# Side-chain swaps in a minibinder against a YecA family protein

The target was a YecA family protein from a Chromatiales bacterium.

Target sequence: MSSVSQPDFTTVEAVLRGSGALGEPAEIHGEYCGLACVMGTDAGPAWVASIFAETDNVGGDAREVLQSLATATWNALDQGDMGLELLLPGDDEPLEVRAESLGFWCQSFMHGLGAGPKSGVESPLLAEGITREIIADFSEITRAAFTADETSAEGEAAYVEIVEFVRVSVQLAFEELYRVRKSPNEKQRH

Starting binder sequence: MEELRERLQRLVRQFRELFRELREELKKDPDDEEFLDEYYEKYEELLREFEDFRKDFFEELRKLRR

All structures and binding outcomes described here were predicted by computation, not measured.

## 1. R16K and Y43W

The starting design served as the first reference. On binder helix 1, R16 lay against target D81 and M82 and hydrogen-bonded to the D81 backbone. On helix 2, Y43 only grazed target I130, L172, E175 and E176.

Carrying R16K and Y43W, the modelled complex appeared more stable, and this variant became the reference. K16 kept both neighbours but lost the hydrogen bond, while W43 settled against target L172, E175 and E176. The larger ring probably covered surface that tyrosine had hardly reached, although the pairing left each swap's share uncertain.

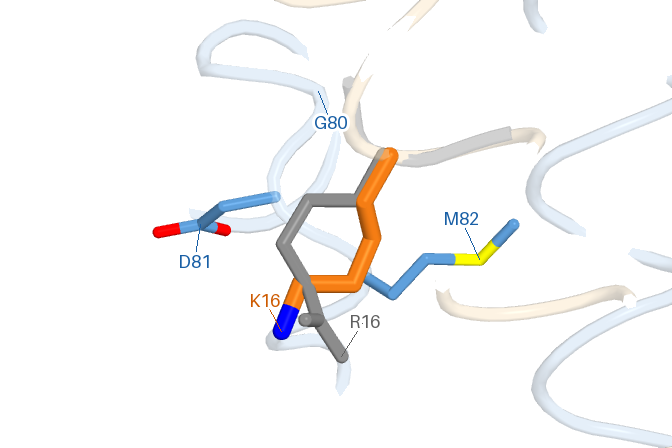
R16K beside target G80, D81 and M82, with the old side chain in gray, the new one in orange and target residues in blue. Only one of the repeated predictions is pictured each time, with dashes for its possible hydrogen bonds; the text goes by what most predictions agree on, which may be fewer bonds.

## 2. R5Q and F57H

Binder R5, early in helix 1, touched target E161. F57, on helix 2, rested against target E161, I162 and F165.

Predicted binding by the R5Q and F57H variant trailed the reference by a wide margin, and it was dropped. Q5 only brushed E161, and H57 retained F165 alone, though binder Q9 gained a hydrogen bond to target E164. A smaller, more polar ring may have suited the hydrophobic I162 and F165 poorly, but the swaps were not separated.

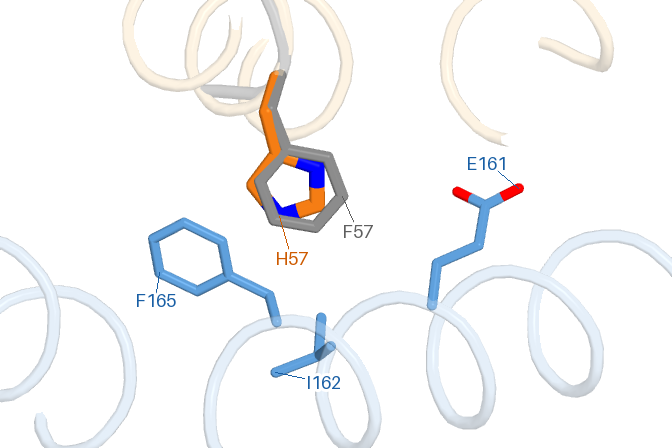
F57H with target E161, I162 and F165.

## 3. F15W and F19Y

Both swaps enlarged rings on binder helix 1. F15 had contacted target M82 and L172, and F19 had sat among target G80, M82, Q171, L172 and E175.

For this variant, computed binding was far weaker than that of the reference, and neither swap was kept. The binder could not be placed reliably, so no new contacts could explain the result. One possibility was that this patch had no room for the added bulk.

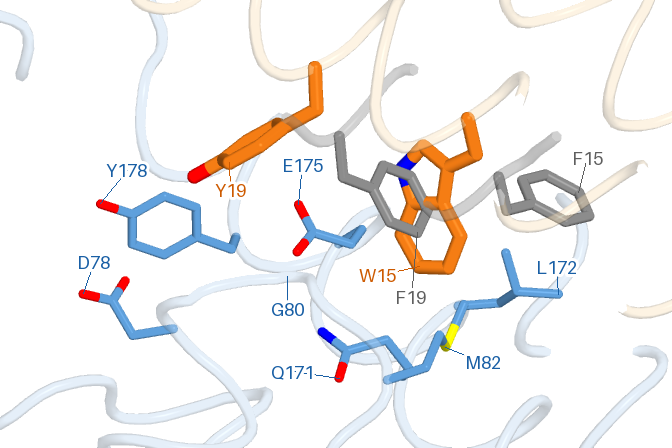
F15W and F19Y with target G80, M82, Q171, L172 and E175.

## 4. R5Y and K16R

Binder R5, which touched target E161, became tyrosine. K16, beside target D81 and M82, returned to arginine.

These changes had no net effect on predicted binding, and the reference stood. Y5 reached target E161 and E164, and R16 had the same neighbours as the lysine. Binder Q9 gained a hydrogen bond to E164, while binder R23 lost its bond to the target Q79 backbone. Restoring arginine at no evident cost hinted that W43 lay behind the gain in variant 1, though R5Y clouded the comparison.

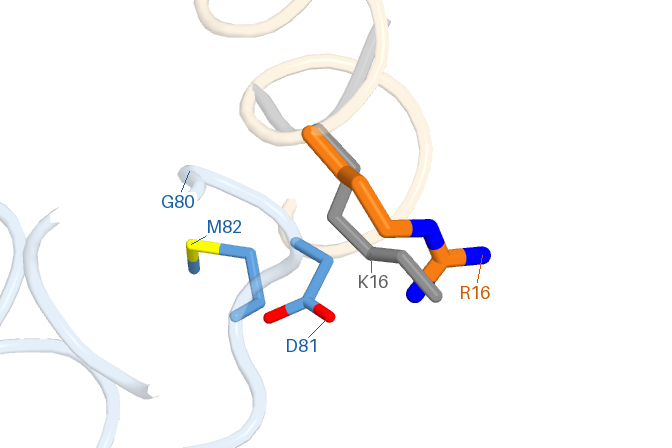
K16R next to target G80, D81 and M82.

## 5. R5V and R65L

Two binder arginines became hydrophobic: R5, next to target E161, and R65, which sat at the end of helix 2 without a lasting target contact.

The modelled interface after R5V and R65L was plausibly as stable as before, and the swaps were not retained. V5 still met E161, and L65 just reached target A144. A positive charge at position 5 seemed dispensable despite the nearby glutamate.

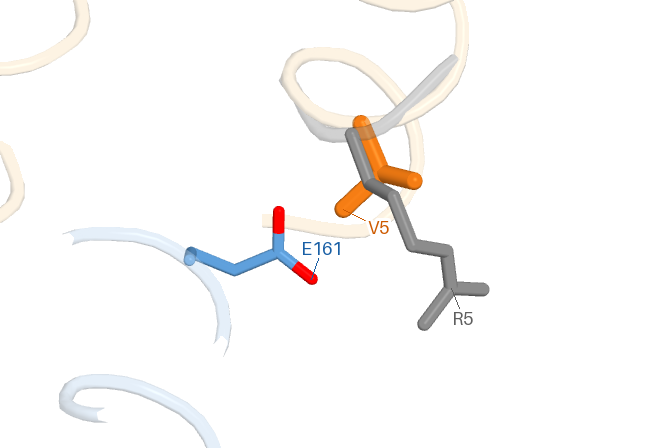
R5V beside target E161.

## 6. K63R and R66Q

Binder K63 lay late in helix 2 and R66 in the tail beyond it. Neither engaged the target consistently.

With K63R and R66Q, the predicted complex appeared as stable as the reference, which stayed in place. The new side chains also found no regular partner, the likely reason that they made little difference.

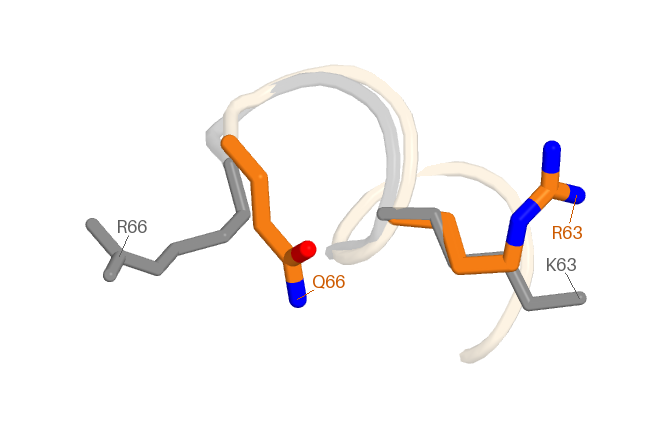
K63R and R66Q, with no target residue near enough to be drawn.

## 7. R23Y and F50N

On binder helix 1, R23 hydrogen-bonded to the backbone of target D78 and Q79 and formed a salt bridge with target E175. On helix 2, F50 covered target I130, F165, V168 and L172.

Computed binding by this variant fell far behind the reference, and it was discarded. Y23 lay against target Q79, G80 and R179 and hydrogen-bonded to E175 and R179, but the backbone bonds and salt bridge were gone. N50 only skimmed I130 and L172, while binder Y40 picked up target V180. The new contacts apparently could not offset losing the arginine's network, the hydrophobic cover, or both.

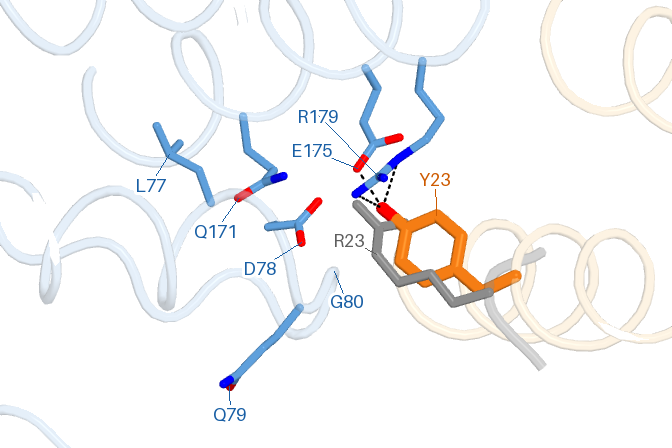
R23Y among target D78, Q79, G80, E175 and R179.

## 8. F19R and R54N

Binder F19 occupied the patch formed by target G80, M82, Q171, L172 and E175. R54, on helix 2, leaned on target E133 and F165 and made salt bridges with E133 and D137.

With F19R and R54N, binding was predicted to be much weaker, so the reference held. R19 bonded to the target D78 backbone and paired with E175, but left M82, Q171 and L172, and binder R23 lost its own bridge to E175. N54 kept F165 and hydrogen-bonded to D137. The new arginine may simply have taken its neighbour's partner, while neutral asparagine could not replace the salt bridges at position 54.

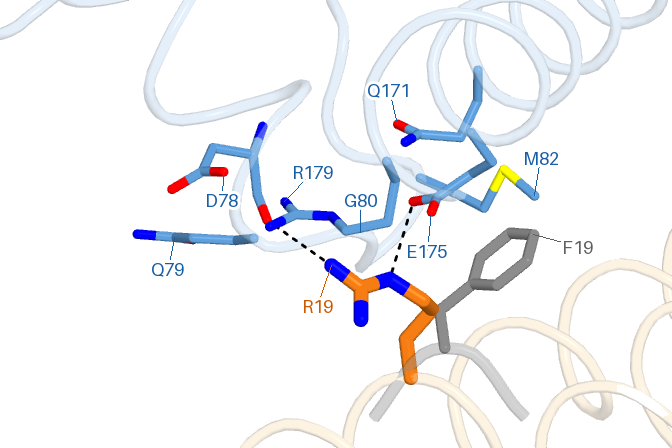
F19R with target D78, G80, M82, Q171 and E175.

## 9. M1N and F19M

M1, at the binder's N-terminus, touched target E161. Binder F19 spanned the target loop holding G80 and M82 and the helix holding Q171, L172 and E175.

Changing the binder by M1N and F19M impaired predicted binding, and the variant was set aside. N1 hardly reached E161, and M19 kept the ring's partners except L172. Flexible methionine perhaps filled the site less fully than a flat ring, although a cost from M1N could not be excluded.

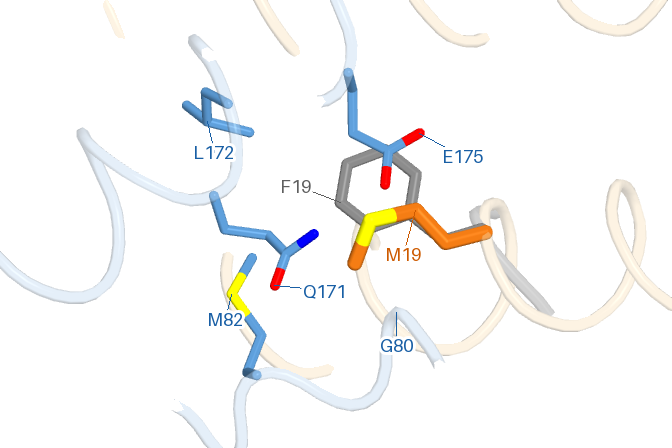
F19M amid target G80, M82, Q171, L172 and E175.

## 10. F19L and L26F

Leucine replaced binder F19 in that same site between target M82 and L172. Phenylalanine replaced binder L26, farther along helix 1 and without a persistent target contact.

After these swaps, the computed interface was plausibly less stable, and the reference was unchanged. L19 reached only target G80 and E175, and F26 found no partner. Binder L8 lost target V168 and binder V12 lost M82, though binder R65 gained target A144. Hydrophobicity alone seemed insufficient at position 19, where a poorer fit may have loosened other parts of the helix.

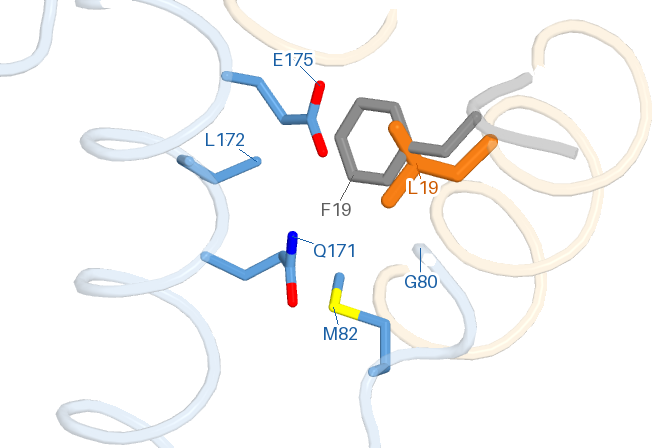
F19L with target G80, M82, Q171, L172 and E175.

## 11. L8Q and F50W

Binder L8, on helix 1, rested on target E164 and V168. Binder F50 faced target I130, F165, V168 and L172.

Carrying L8Q and F50W, the modelled complex appeared about as stable as the reference and did not replace it. Q8 made only light contact with target E161, E164, F165 and V168, and W50 kept the old partners apart from I130. Both positions may have been tolerant, or a gain at one may have masked a loss at the other.

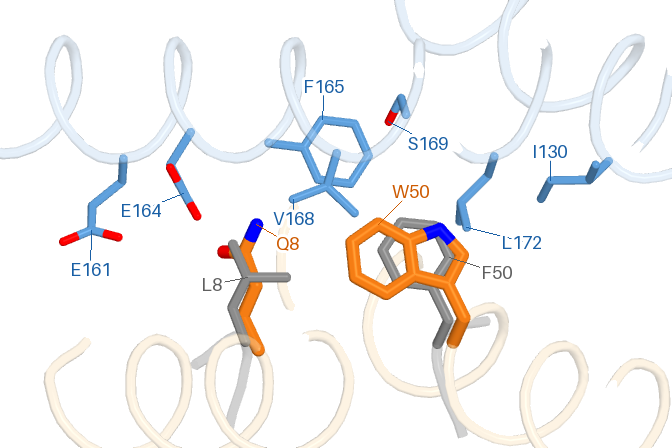
L8Q and F50W with target I130, E161, E164, F165, V168 and L172.

## 12. R5Y and F58N

Binder R5 touched target E161, while F58, on helix 2, lay across target D137, E140, I141 and F165.

Predicted binding by the R5Y and F58N variant trailed that of the reference, and it went no further. Y5 shifted to target E164, and N58 retained only a faint contact with D137. Binder Q9 gained a hydrogen bond to E164, but binder M1 left E161, R23 lost its bond to the target Q79 backbone, and R62 lost its salt bridge to E140. Since R5Y had been tolerated in variant 4, removing the ring from I141 and F165 was the likelier cause.

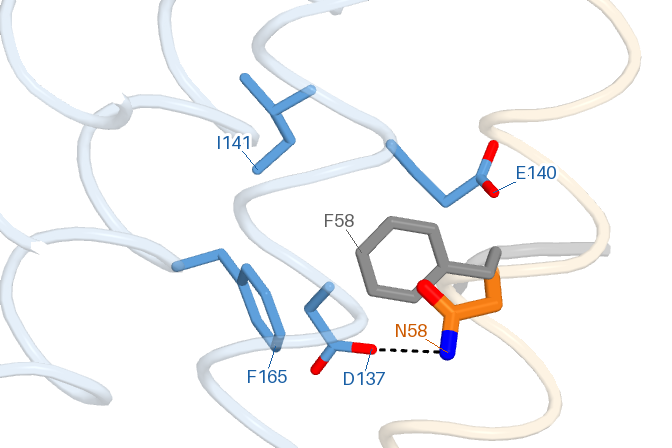
F58N beside target D137, E140, I141 and F165.

## 13. F19V and F50H

Each binder helix gave up a phenylalanine. F19 had stretched from target G80 and M82 to Q171, L172 and E175, and F50 had contacted target I130, F165, V168 and L172.

This variant's computed binding was far weaker than that of the reference, and both swaps were dropped. V19 kept just G80 and E175, H50 kept just L172, and binder R23 came away from target Q79. Binder L26, E33 and R65 gained contacts with target Y178, R179 and A144, respectively. These peripheral additions presumably could not repay the thinner packing at the centre.

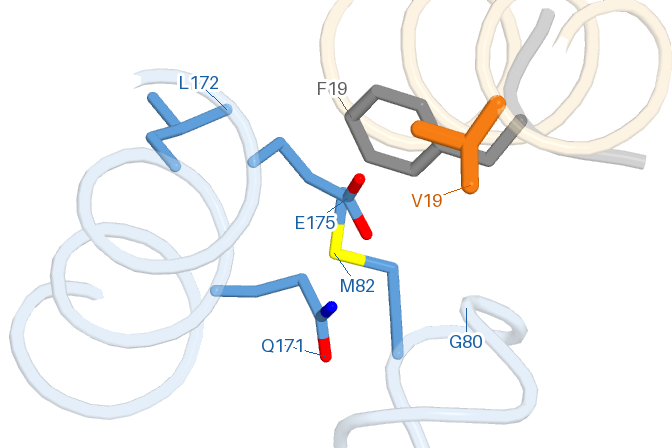
F19V among target G80, M82, Q171, L172 and E175.

## 14. K16V and F50H

Binder K16, alongside target D81 and M82, became valine. Binder F50, over target I130, F165, V168 and L172, again became histidine.

No net change in predicted binding followed, and the reference remained. V16 preserved both contacts, while H50 again met only L172. Position 50 could evidently shed some packing, which pointed to F19V, alone or in combination, as the main liability in variant 13.

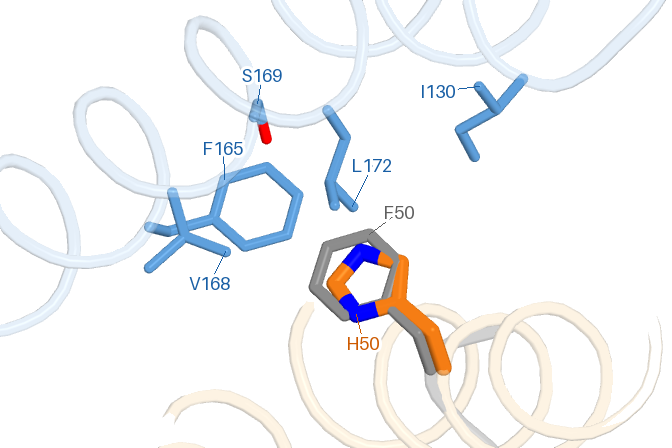
F50H with target I130, F165, V168, S169 and L172.

## 15. R5K and V12D

Both swaps fell on binder helix 1, where R5 touched target E161 and V12 sat against target M82 and V168.

The predicted interface after R5K and V12D was plausibly more stable, and this variant became the reference, with K16 and W43 carried along. K5 stayed on E161. D12 kept valine's neighbours and added a salt bridge to target R167, despite lying near the like-charged target E164. Binder L8 also gained target F165. The new charge pair was an attractive explanation, since it sacrificed no existing contact, but V12D was not tested apart from R5K.

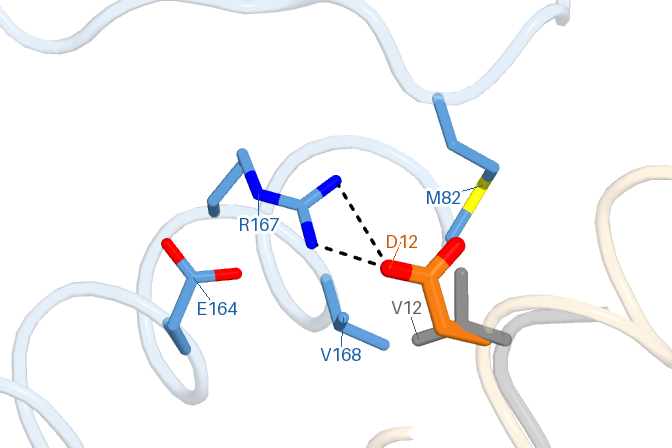
V12D with target M82, E164, R167 and V168.

## 16. D12Y and R54I

Binder D12 paired with target R167 and touched M82 and V168. Binder R54 paired with target E133 and D137 and lay against F165.

With D12Y and R54I, the modelled complex appeared far less stable than the new reference, which was retained. No dependable binding arrangement emerged, leaving no contacts to interpret. Removing salt bridges from both helices at once was a possible cause, as was crowding by the tyrosine.

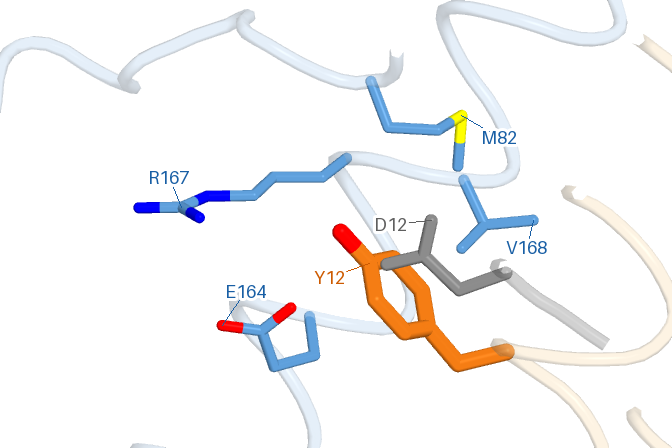
D12Y near target M82, E164, R167 and V168.

## 17. R23F and Y40W

Binder R23 bonded to the backbone of target D78 and Q79, rested on Q79 and G80, and paired with E175. Binder Y40, on helix 2, only grazed target R179.

Computed binding by the R23F and Y40W variant fell short of the reference, and it was not adopted. F23 scarcely met D78 and Q79, W40 contacted target V180, and binder F19 lost target Q171 and L172. A phenyl ring offers neither charge nor hydrogen-bond donors, so it may have released the loop and unsettled F19, though W40 could also have contributed.

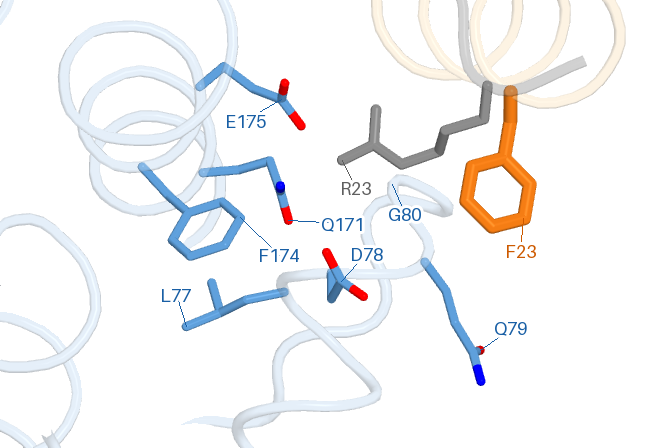
R23F with target D78, Q79, G80, Q171 and E175.

## 18. L26M and F50H

Binder L26 had no regular partner on the target, whereas F50 lay over target I130, F165, V168 and L172.

For the L26M and F50H variant, predicted binding was on par with the reference, which stayed unchanged. M26 remained uninvolved, and H50 once more touched only L172. As in variant 14, histidine seemed an adequate ring here while binder F19 was intact.

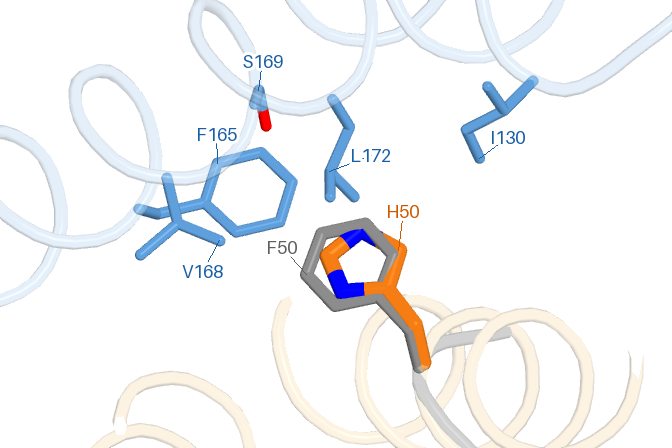
F50H alongside target I130, F165, V168, S169 and L172.

## What the target wants from a binder

The best design overall was variant 15, carrying R5K, V12D, R16K and Y43W. It was predicted to bind better than the starting design, and its interface was modelled with confidence.

Final binder sequence: MEELKERLQRLDRQFKELFRELREELKKDPDDEEFLDEYYEKWEELLREFEDFRKDFFEELRKLRR

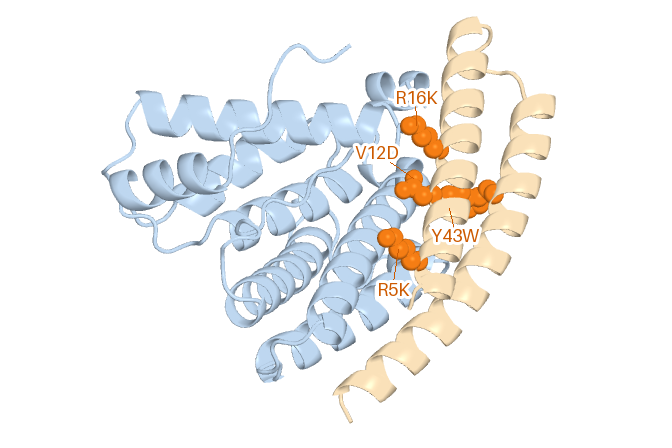
The whole final complex, with the target in pale blue, the binder in pale orange and side chains that differ from the start as orange spheres.

Because swaps always came in pairs, preferences at single positions remained inferences. The predictions favored an aromatic centre over target M82, I141, I162, F165, V168 and L172. Binder F19 had the strongest case, since every variant replacing it fared worse, whether with tyrosine, arginine, methionine, leucine or valine. Thinner evidence supported keeping F15, F57 and F58 and placing tryptophan at 43. Position 50 accepted phenylalanine, tryptophan or histidine, while asparagine appeared only in a much poorer variant.

Around that centre, the predictions favored complementary charges: binder R23 for target E175 and the D78 and Q79 backbone, binder R54 for target E133 and D137, and binder D12 for target R167. Binder positions 5 and 16 accepted varied side chains, and variants altering 26, 63, 65 or 66 brought no gain.

The changes to avoid, by these predictions, were altering F19, putting small or polar residues at 57 and 58, and trading salt-bridging side chains for neutral ones. Both predicted improvements added contacts while leaving the aromatic centre and its flanking charge pairs in place.